# Reading a minibinder interface on ribose 5-phosphate isomerase

The target is ribose 5-phosphate isomerase from Mollicutes, an enzyme that interconverts ribose 5-phosphate and ribulose 5-phosphate.

Target sequence: MKIAIGNDHTGVEMKNAIVEYLEDNGYEVINIGTDTPESVDYPDYGFKVGELVVNKTADLGIVICGTGVGISIAANKVKGIRAALCNETTVAKLVREHNNANVLALGARLLANHKALWIVQEFLDTQFDAGRHAKRVTKLDNY

Starting minibinder, 85 residues: SRFNFDPIERKVAALIYNQVRKEVLEGVGKVKTEEALFLFMQGIRRHNRGFIKALHRAGKITKKQKDTLAAYLRQVAKDFYDKYQ

In silico complex, binder last:
């Protein structure tokens, strides 16, 4: 399973912790994020991760900025992306089960790295329930 | 349910479940925090993923079977994590 990950300058340490977790769990990682503290524009990274997921180069995506809000908005501009900002493990579970979210957004200024790892585990290890949710997901995709 | 195993996958899946369960029961009693539980379970995932990779490297399972069993391992580990968190 291939995971694309992108981050702005606020998310370098969190991205590195997540990449280590992903590799330890046998995920193939496509890291397109920045690796230095130099200020960059978060939308570029949100767009690129979204494109990699939509074109099937990656199966899922993870995007990181200061609050996660801006980069989630950027990812959601890509047609076919369902990016979900998660600050809690319960949200990560529900967006997978109900919304078939394909991109997880995280706030590096809001979460300790260990909390981010708990959220990533929940997002990746939870399956879409389908059933009544599938029709609503199709409406999102076709807008 | 979620997994529709072929006969080889069924045999290896049983070995994975039994080994994960054994490792959990041997060590979970010393785990006192959610962070410690997360790290404990990561060690178990890494060890059992190594077993699956070794079977593939030895030609005992196909790449498709390896991917299916890796997904099964993640589910089994998740189920134990949820039980003890």
């Amino acid at each position: 399973m291939k995971i694309a990950i992108g981050n702005d300058h606020t998310g370098v340490e969190m991205k590195n912790a997540i990449v280590e977790y992903l590799e330890d769990n046998g995920y193939e990682v496509i890291n397109i994020g920045t690796d230095t503290p130099e200020s960059v524009d978060y939308p570029d990274y949100g767009f690129k991760v979204g494109e990699l997921v939509v074109n099937k180069t990656a199966d899922l995506g993870i995007v990181i900025c200061g609050t996660g809000v801006g980069i989630s908005i950027a990812a959601n501009k890509v047609k076919g992306i369902r990016a979900a900002l998660c600050n809690e493990t319960t949200v990560a579970k529900l967006v997978r089960e109900h919304n078939n979210a394909n991109v997880l957004a995280l706030g590096a200024r809001l979460l300790a790295n260990h909390k981010a790892l708990w959220i990533v585990q929940e997002f990746l290890d939870t399956q879409f329930d389908a059933g009544r949710h599938a029709k609503r997901v199709t409406k999102l995709d076709n807008y | 349910s979620r997994f529709n195993f072929d006969p080889i996958e069924r045999k290896v899946a049983a070995l994975i479940y039994n080994q994960v369960r054994k490792e959990v029961l041997e060590g979970v009693g010393k785990v006192k925090t959610e962070e410690a539980l997360f790290l404990f379970m990561q060690g178990i995932r890494r060890h059992n993923r190594g077993f699956i990779k070794a079977l593939h490297r030895a030609g005992k399972i196909t790449k498709k079977q390896k991917d299916t069993l890796a997904a099964y391992l993640r589910q089994v580990a998740k189920d134990f994590y949820d039980k003890y968190q």

The site spans two target helices. One carries Tyr21, Asp24 and Asn25 and leads into Gly26, Tyr27 and Glu28. The other presents His114, Leu117, Trp118 and Gln121, followed by the acidic Glu122 and Asp125. The binder faces them mainly with its helices 2 and 3.

All structures and outcomes here are computed predictions, untested by experiment. Every mutation is in the binder, and each mutant is built from and compared with the running best, initially the starting design.

## Y81Q

Tyr81, on binder helix 3, only grazes the target's Trp118 and Gln121. What happens when glutamine replaces it?

Result: The mutant is a poorer predicted binder and is set aside. It cannot be placed reliably on the target, which the ring's light contacts do not readily explain.

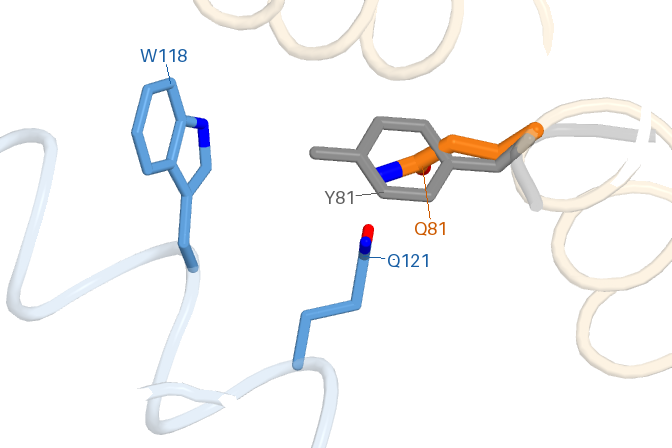
Y81Q beside target Trp118 and Gln121, with the old side chain gray, the new one orange and target residues blue. Only one of the repeated predictions is pictured each time, with dashes for its possible hydrogen bonds; the text counts only contacts that most of the models share.

## E35M and R49Y

On binder helix 2, Glu35 brushes target His114 and Trp118, while Arg49 hydrogen-bonds to the backbone of target Asp24 and lies against Asn25 and Gly26. How do methionine and tyrosine compare?

Result: This is a far better predicted binder, and it becomes the running best. Met35 settles against target His114 and Trp118, and Tyr49 covers Asp24 and Gly26. Binder Arg45 and Arg46 gain packing, while Lys78 loses its salt bridge to target Glu122. Methionine probably suits aromatic neighbors better than a carboxylate does, but neither mutation can be credited separately.

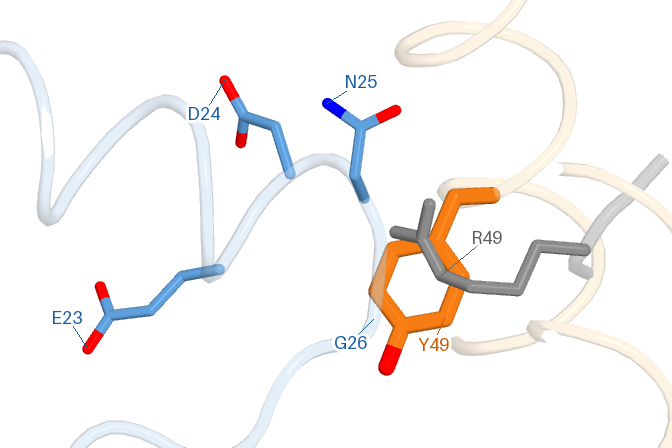
R49Y with target Glu23, Asp24, Asn25 and Gly26.

## R46M

Binder Arg46, on helix 2, rests against target Asp24 and forms a salt bridge with it. What does an uncharged methionine do here?

Result: It makes a far poorer predicted binder, so arginine stays. Met46 still touches Asp24 but cannot pair with its charge, the likely cause. A salt bridge from binder Lys63 to target Glu28 also disappears.

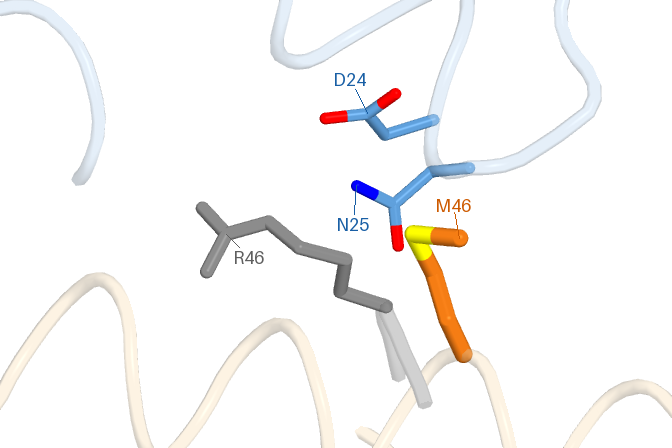
R46M beside target Asp24 and Asn25.

## K78M

Lys78, on binder helix 3, leans on target Asp125. How does methionine, of similar length, fare?

Result: The mutant is a much poorer predicted binder, with no dependable placement, and is dropped. Even without a salt bridge, a positive charge may matter beside this acidic patch.

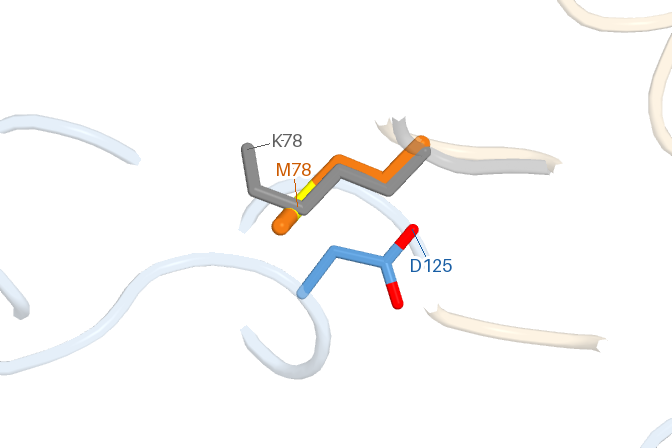
K78M overlaid on the earlier design's pose, beside target Asp125.

## R46P

Binder Arg46 still pairs with target Asp24. What follows if proline takes its place?

Result: A far poorer predicted binder follows, and the running best stands. Pro46 touches Asp24 without a salt bridge, and binder Gln42 loses its hydrogen bond to target Asn25. Besides removing the charge, proline may distort helix 2, since it lacks a backbone amide hydrogen.

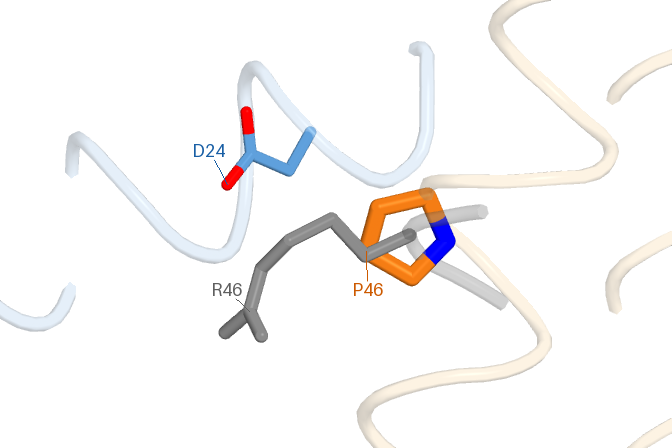
R46P next to target Asp24.

## F38Y

Phe38, on binder helix 2, nestles against target Leu117, Trp118 and Gln121. What is the effect of adding a hydroxyl to its ring?

Result: Tyrosine gives a poorer predicted binder and is not kept. It meets the same residues, though binder Arg46 loses its packing against target Asp24. The hydroxyl may be costly to bury in these largely nonpolar surroundings.

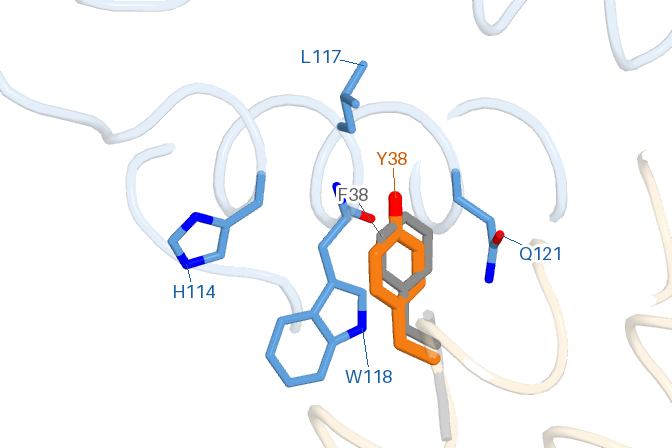
F38Y among target His114, Leu117, Trp118 and Gln121.

## F38V and Q42L

Binder Phe38 meets target Leu117, Trp118 and Gln121. One turn along, Gln42 touches target Tyr21 and hydrogen-bonds to Asn25. What if both become branched and aliphatic?

Result: The pair yields a far poorer predicted binder and is discarded. No clear binding arrangement emerges. Valine may be too short to fill the ring's space, though leucine's share is unknown.

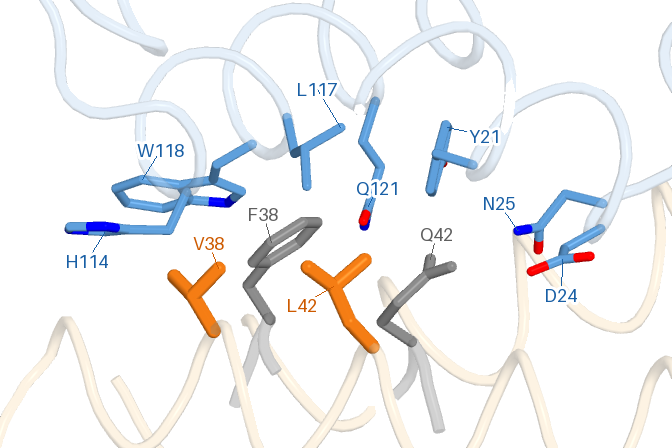
F38V and Q42L with target residues including Tyr21, Asn25, Leu117 and Trp118.

## F38A and K78H

Binder Phe38 sits on the patch around target Trp118, and binder Lys78 beside target Asp125. How do alanine and histidine serve in their places?

Result: This mutant is a much poorer predicted binder, without a settled position, and is left behind. Losing both aromatic bulk and a dependable positive charge plausibly weakens both helices' contacts.

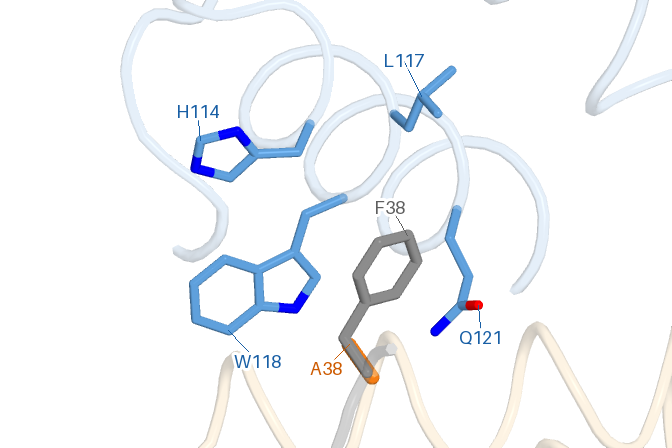
F38A overlaid on the earlier design's pose, with target His114, Leu117, Trp118 and Gln121.

## R46K

Binder Arg46 offers target Asp24 a broad guanidinium group. Does lysine's compact amine make a difference?

Result: The mutant is a better predicted binder and takes over as the running best. Lys46 keeps both the packing and the salt bridge, consistent with a need for positive charge. The contacts do not explain its advantage over arginine.

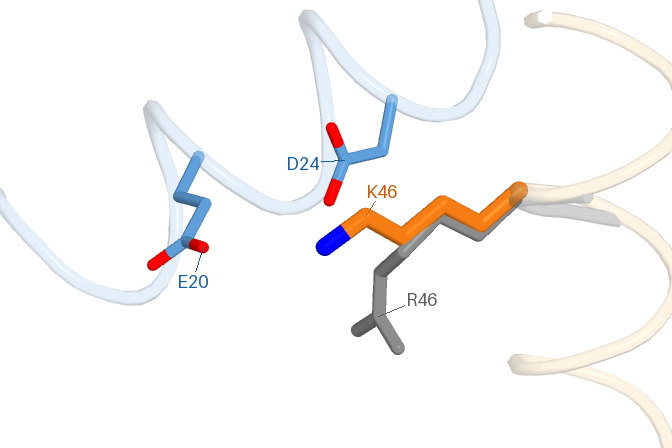
R46K with target Glu20 and Asp24.

## Y49S

Binder Tyr49 lies across target Asp24 and Gly26. What happens with serine, which has a hydroxyl but no ring?

Result: Serine makes a far poorer predicted binder with an uncertain pose, so tyrosine remains. Glycine leaves the target's backbone exposed, and a large side chain probably covers it in a way serine cannot.

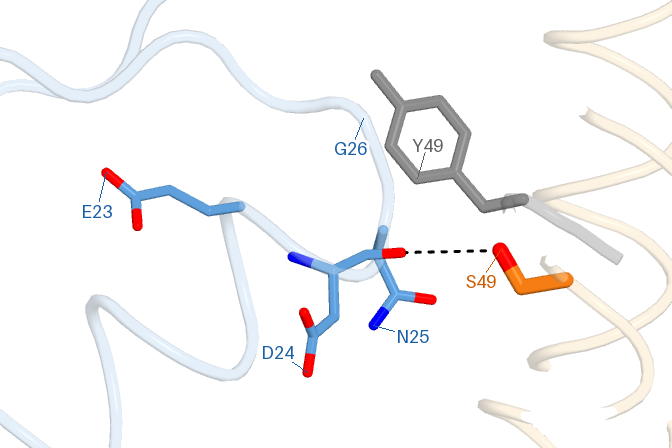
Y49S beside target Glu23, Asp24, Asn25 and Gly26.

## R45Q and K46R

On binder helix 2, Arg45 hydrogen-bonds to target Asn25, touches Gln121 and forms a salt bridge with Asp125. Its neighbor Lys46 pairs with target Asp24. What comes of glutamine at 45 and arginine at 46?

Result: The outcome is a far poorer predicted binder that finds no reliable pose and is dropped. Arginine at 46 has supported a pose before, so suspicion falls mainly on losing Arg45, which links both target helices.

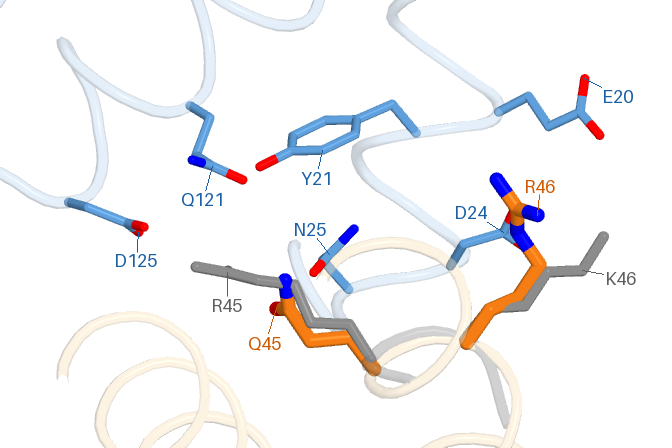
R45Q and K46R overlaid on the earlier design's pose, near target Asp24, Asn25, Gln121 and Asp125.

## Q42M and Y81Q

Binder Gln42 now touches target Tyr21 and hydrogen-bonds to Asn25 and Gln121, while binder Tyr81 hydrogen-bonds to target Trp118. How does the design respond to methionine and glutamine?

Result: It is a better predicted binder, and both mutations enter the running best. Met42 fits against target Tyr21 and Leu117, and Gln81 hydrogen-bonds to target Gln121. Since Y81Q alone is unfavorable in the starting design, methionine's nonpolar contact may drive the gain, but the backgrounds differ and the mutations may cooperate.

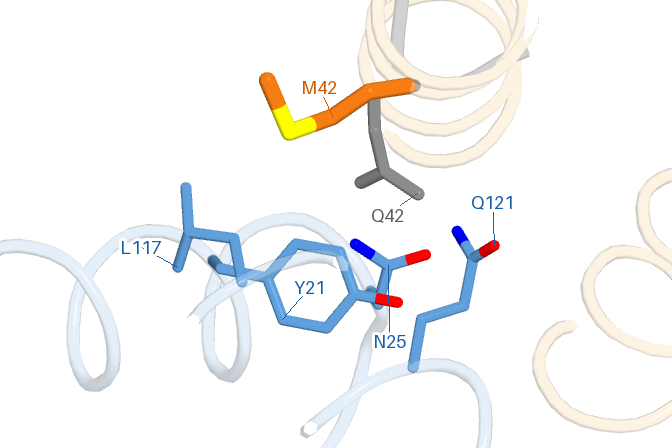
Q42M among target Tyr21, Asn25, Leu117 and Gln121.

## L39Y and K63R

Leu39, on binder helix 2, touches target His114, and Lys63, on helix 3, forms a salt bridge with target Glu28. What do the larger tyrosine and arginine bring?

Result: They give a poorer predicted binder and are not retained. Both contacts persist and binder Lys78 gains a salt bridge to target Glu122, but Met42 leaves target Leu117. The added bulk may shift the fit.

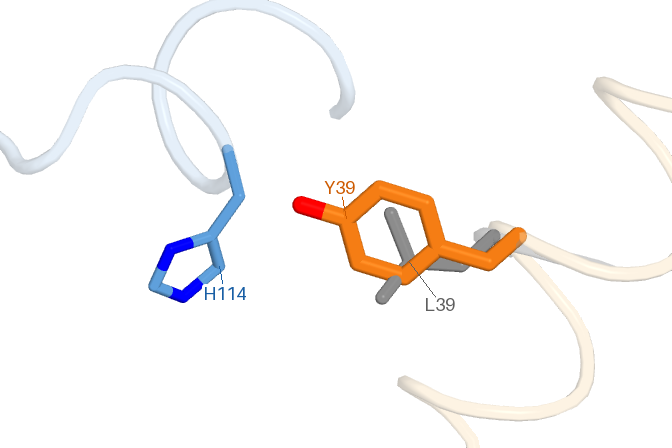
L39Y beside target His114.

## M35E and F38L

Binder Met35 lies against target His114 and Trp118, and Phe38 against target Leu117, Trp118 and Gln121. What if they become glutamate and leucine?

Result: This is a much poorer predicted binder, and the running best holds. Glu35 hydrogen-bonds to target His114 but loses Trp118, Leu38 retains only Trp118, and binder Leu39 parts from His114. New polar links elsewhere, to target Gln121 and Glu122, apparently cannot repay the lost nonpolar contact.

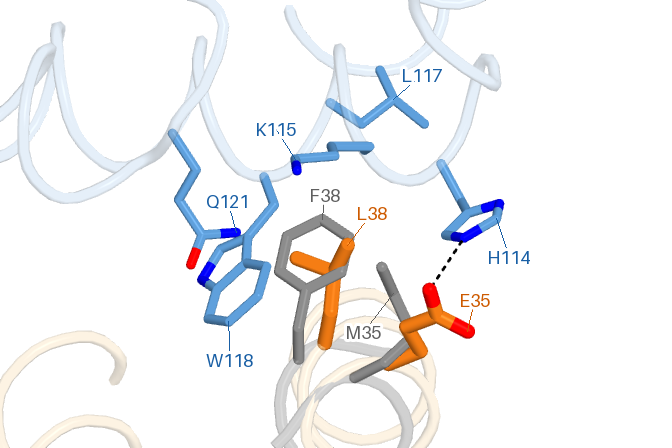
M35E and F38L with target His114, Lys115, Leu117, Trp118 and Gln121.

## Y49S and Q81L

Binder Tyr49 covers target Asp24, Asn25 and Gly26, and binder Gln81 hydrogen-bonds to target Gln121. How do serine and leucine fare together?

Result: A far poorer predicted binder emerges, with no trustworthy placement, and neither mutation is kept. This matches Y49S alone, so the effect of leucine, whose side chain cannot hydrogen-bond, remains unclear.

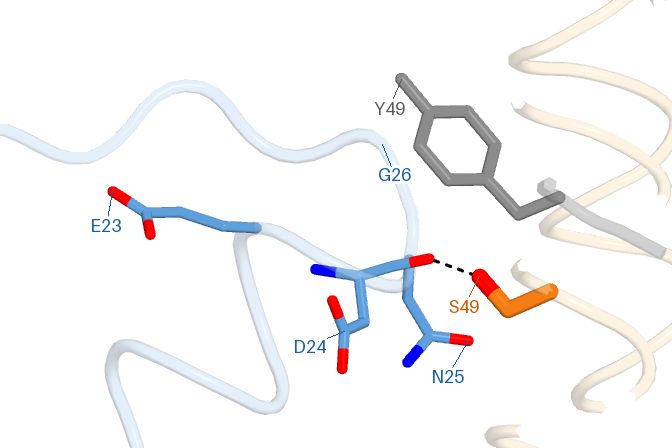
Y49S with the target stretch from Glu23 to Gly26.

## M35A and L39Y

Binder Met35 and Leu39 both touch target His114, and Met35 also reaches Trp118. What happens when the first shrinks and the second grows?

Result: The mutant is a far poorer predicted binder and is set aside. Ala35 touches only Trp118, while Tyr39 stays on His114. The loss exceeds that of L39Y with K63R, suggesting that methionine's reach matters.

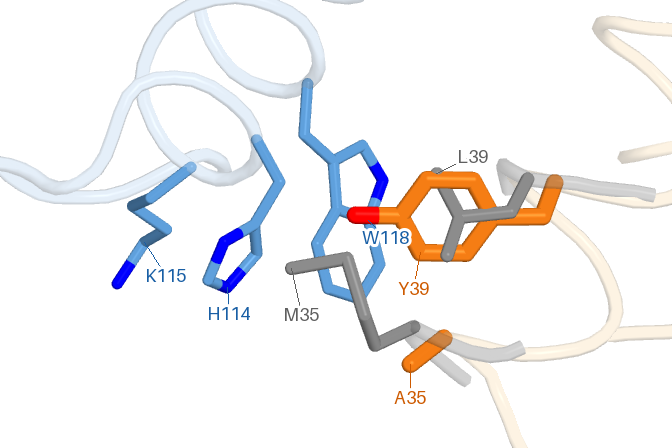
M35A and L39Y near target His114, Lys115 and Trp118.

## E34L and R74N

Glu34, on binder helix 2, touches target Trp118. Arg74, on helix 3, lies along target Tyr27 and hydrogen-bonds to it and to the Asn25 backbone. What do leucine and asparagine change?

Result: They make a much poorer predicted binder and are discarded. Leu34 keeps Trp118 and Asn74 keeps the backbone bond, but Tyr27 is lost, probably because asparagine is too short. Binder Met42 also leaves target Leu117, while Lys78 pairs with target Glu122. Either mutation could contribute.

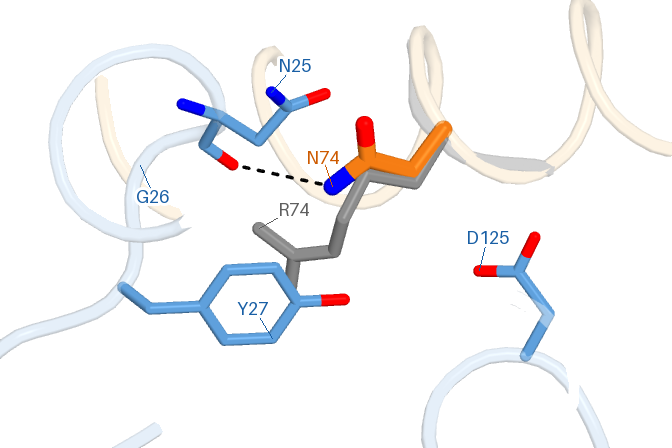
R74N with target Asn25, Gly26, Tyr27 and Asp125.

## L39G and K46E

Binder Leu39 contacts target His114, and binder Lys46 pairs with target Asp24. What follows from removing one side chain and reversing the other's charge?

Result: This mutant is a far poorer predicted binder and goes no further. Gly39 makes no lasting contact, Glu46 sits against the like-charged Asp24, and binder Met42 loses target Leu117. Repulsion and a more flexible helix are both plausible causes.

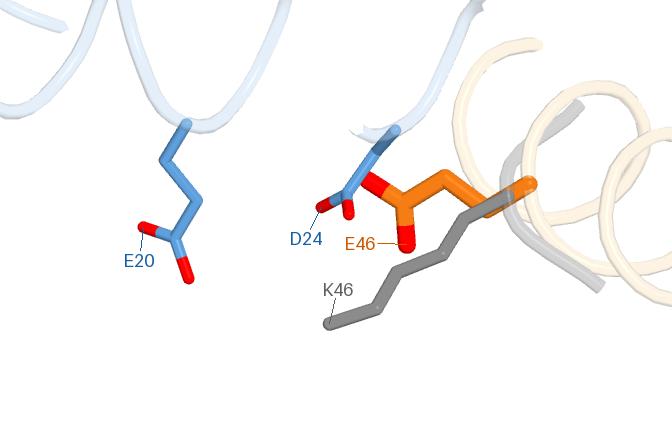
K46E beside target Glu20 and Asp24.

## E34H and K78H

Binder Glu34 rests on target Trp118, and binder Lys78 on target Asp125. How does histidine do at both positions?

Result: The mutant is a poorer predicted binder, leaving the running best unchanged. Both histidines keep those partners, so the contacts offer no explanation. Histidine is mostly neutral, however, and position 78 may prefer a full positive charge.

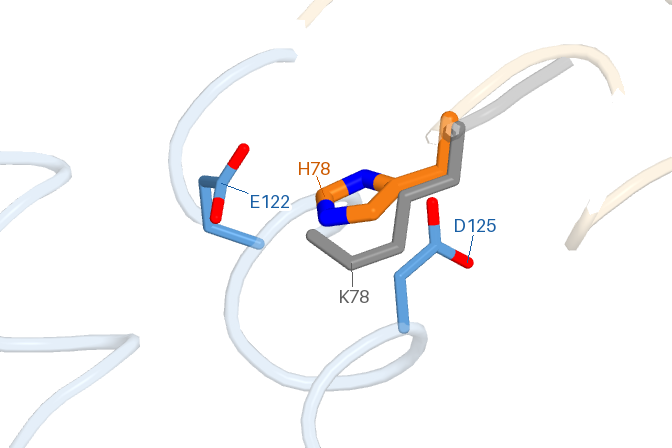
K78H with target Glu122 and Asp125.

## The overall best and what the target wants

The overall best carries E35M, Q42M, R46K, R49Y and Y81Q. It is a far better predicted binder than the start, with a confidently modelled interface.

Final sequence: SRFNFDPIERKVAALIYNQVRKEVLEGVGKVKTEMALFLFMMGIRKHNYGFIKALHRAGKITKKQKDTLAAYLRQVAKDFQDKYQ

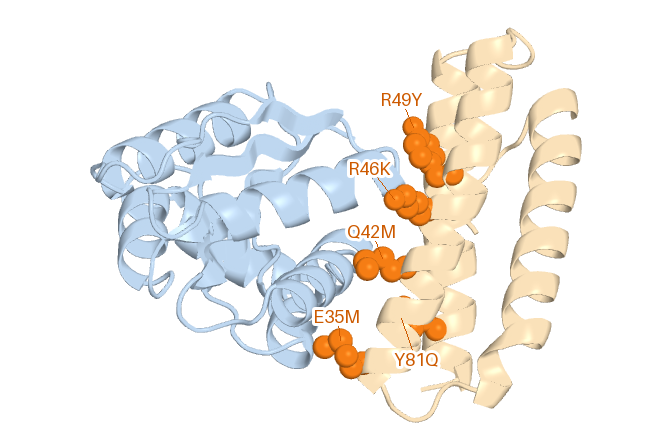
The whole final complex, with the target pale blue, the binder pale orange and side chains that differ from the start as orange spheres.

The predictions favor substantial nonpolar side chains over the target's Tyr21, His114, Leu117 and Trp118. On the binder, that means phenylalanine at 38, flanked by methionines at 35 and 42 and leucine at 39, although the evidence for those flanking residues comes only from paired mutations.

Around this core, they favor positive binder residues facing the target's acids: Lys46 at Asp24, and Arg45 and Lys78 at Asp125. They also favor reach toward the target's loop, with binder Tyr49 over Gly26 and, less certainly, Arg74 along Tyr27. Binder Gln81 supplies a hydrogen bond to target Gln121, but appears in an improvement only alongside Met42.

The predictions argue against shrinking binder positions 35, 38 or 49, adding a hydroxyl at 38, placing proline at 46, or giving up positive charge at 45, 46 or 78. An extra salt bridge is no guarantee either: binder Lys78 pairs with target Glu122 in several poorer predicted binders, each of which loses packing in the nonpolar core.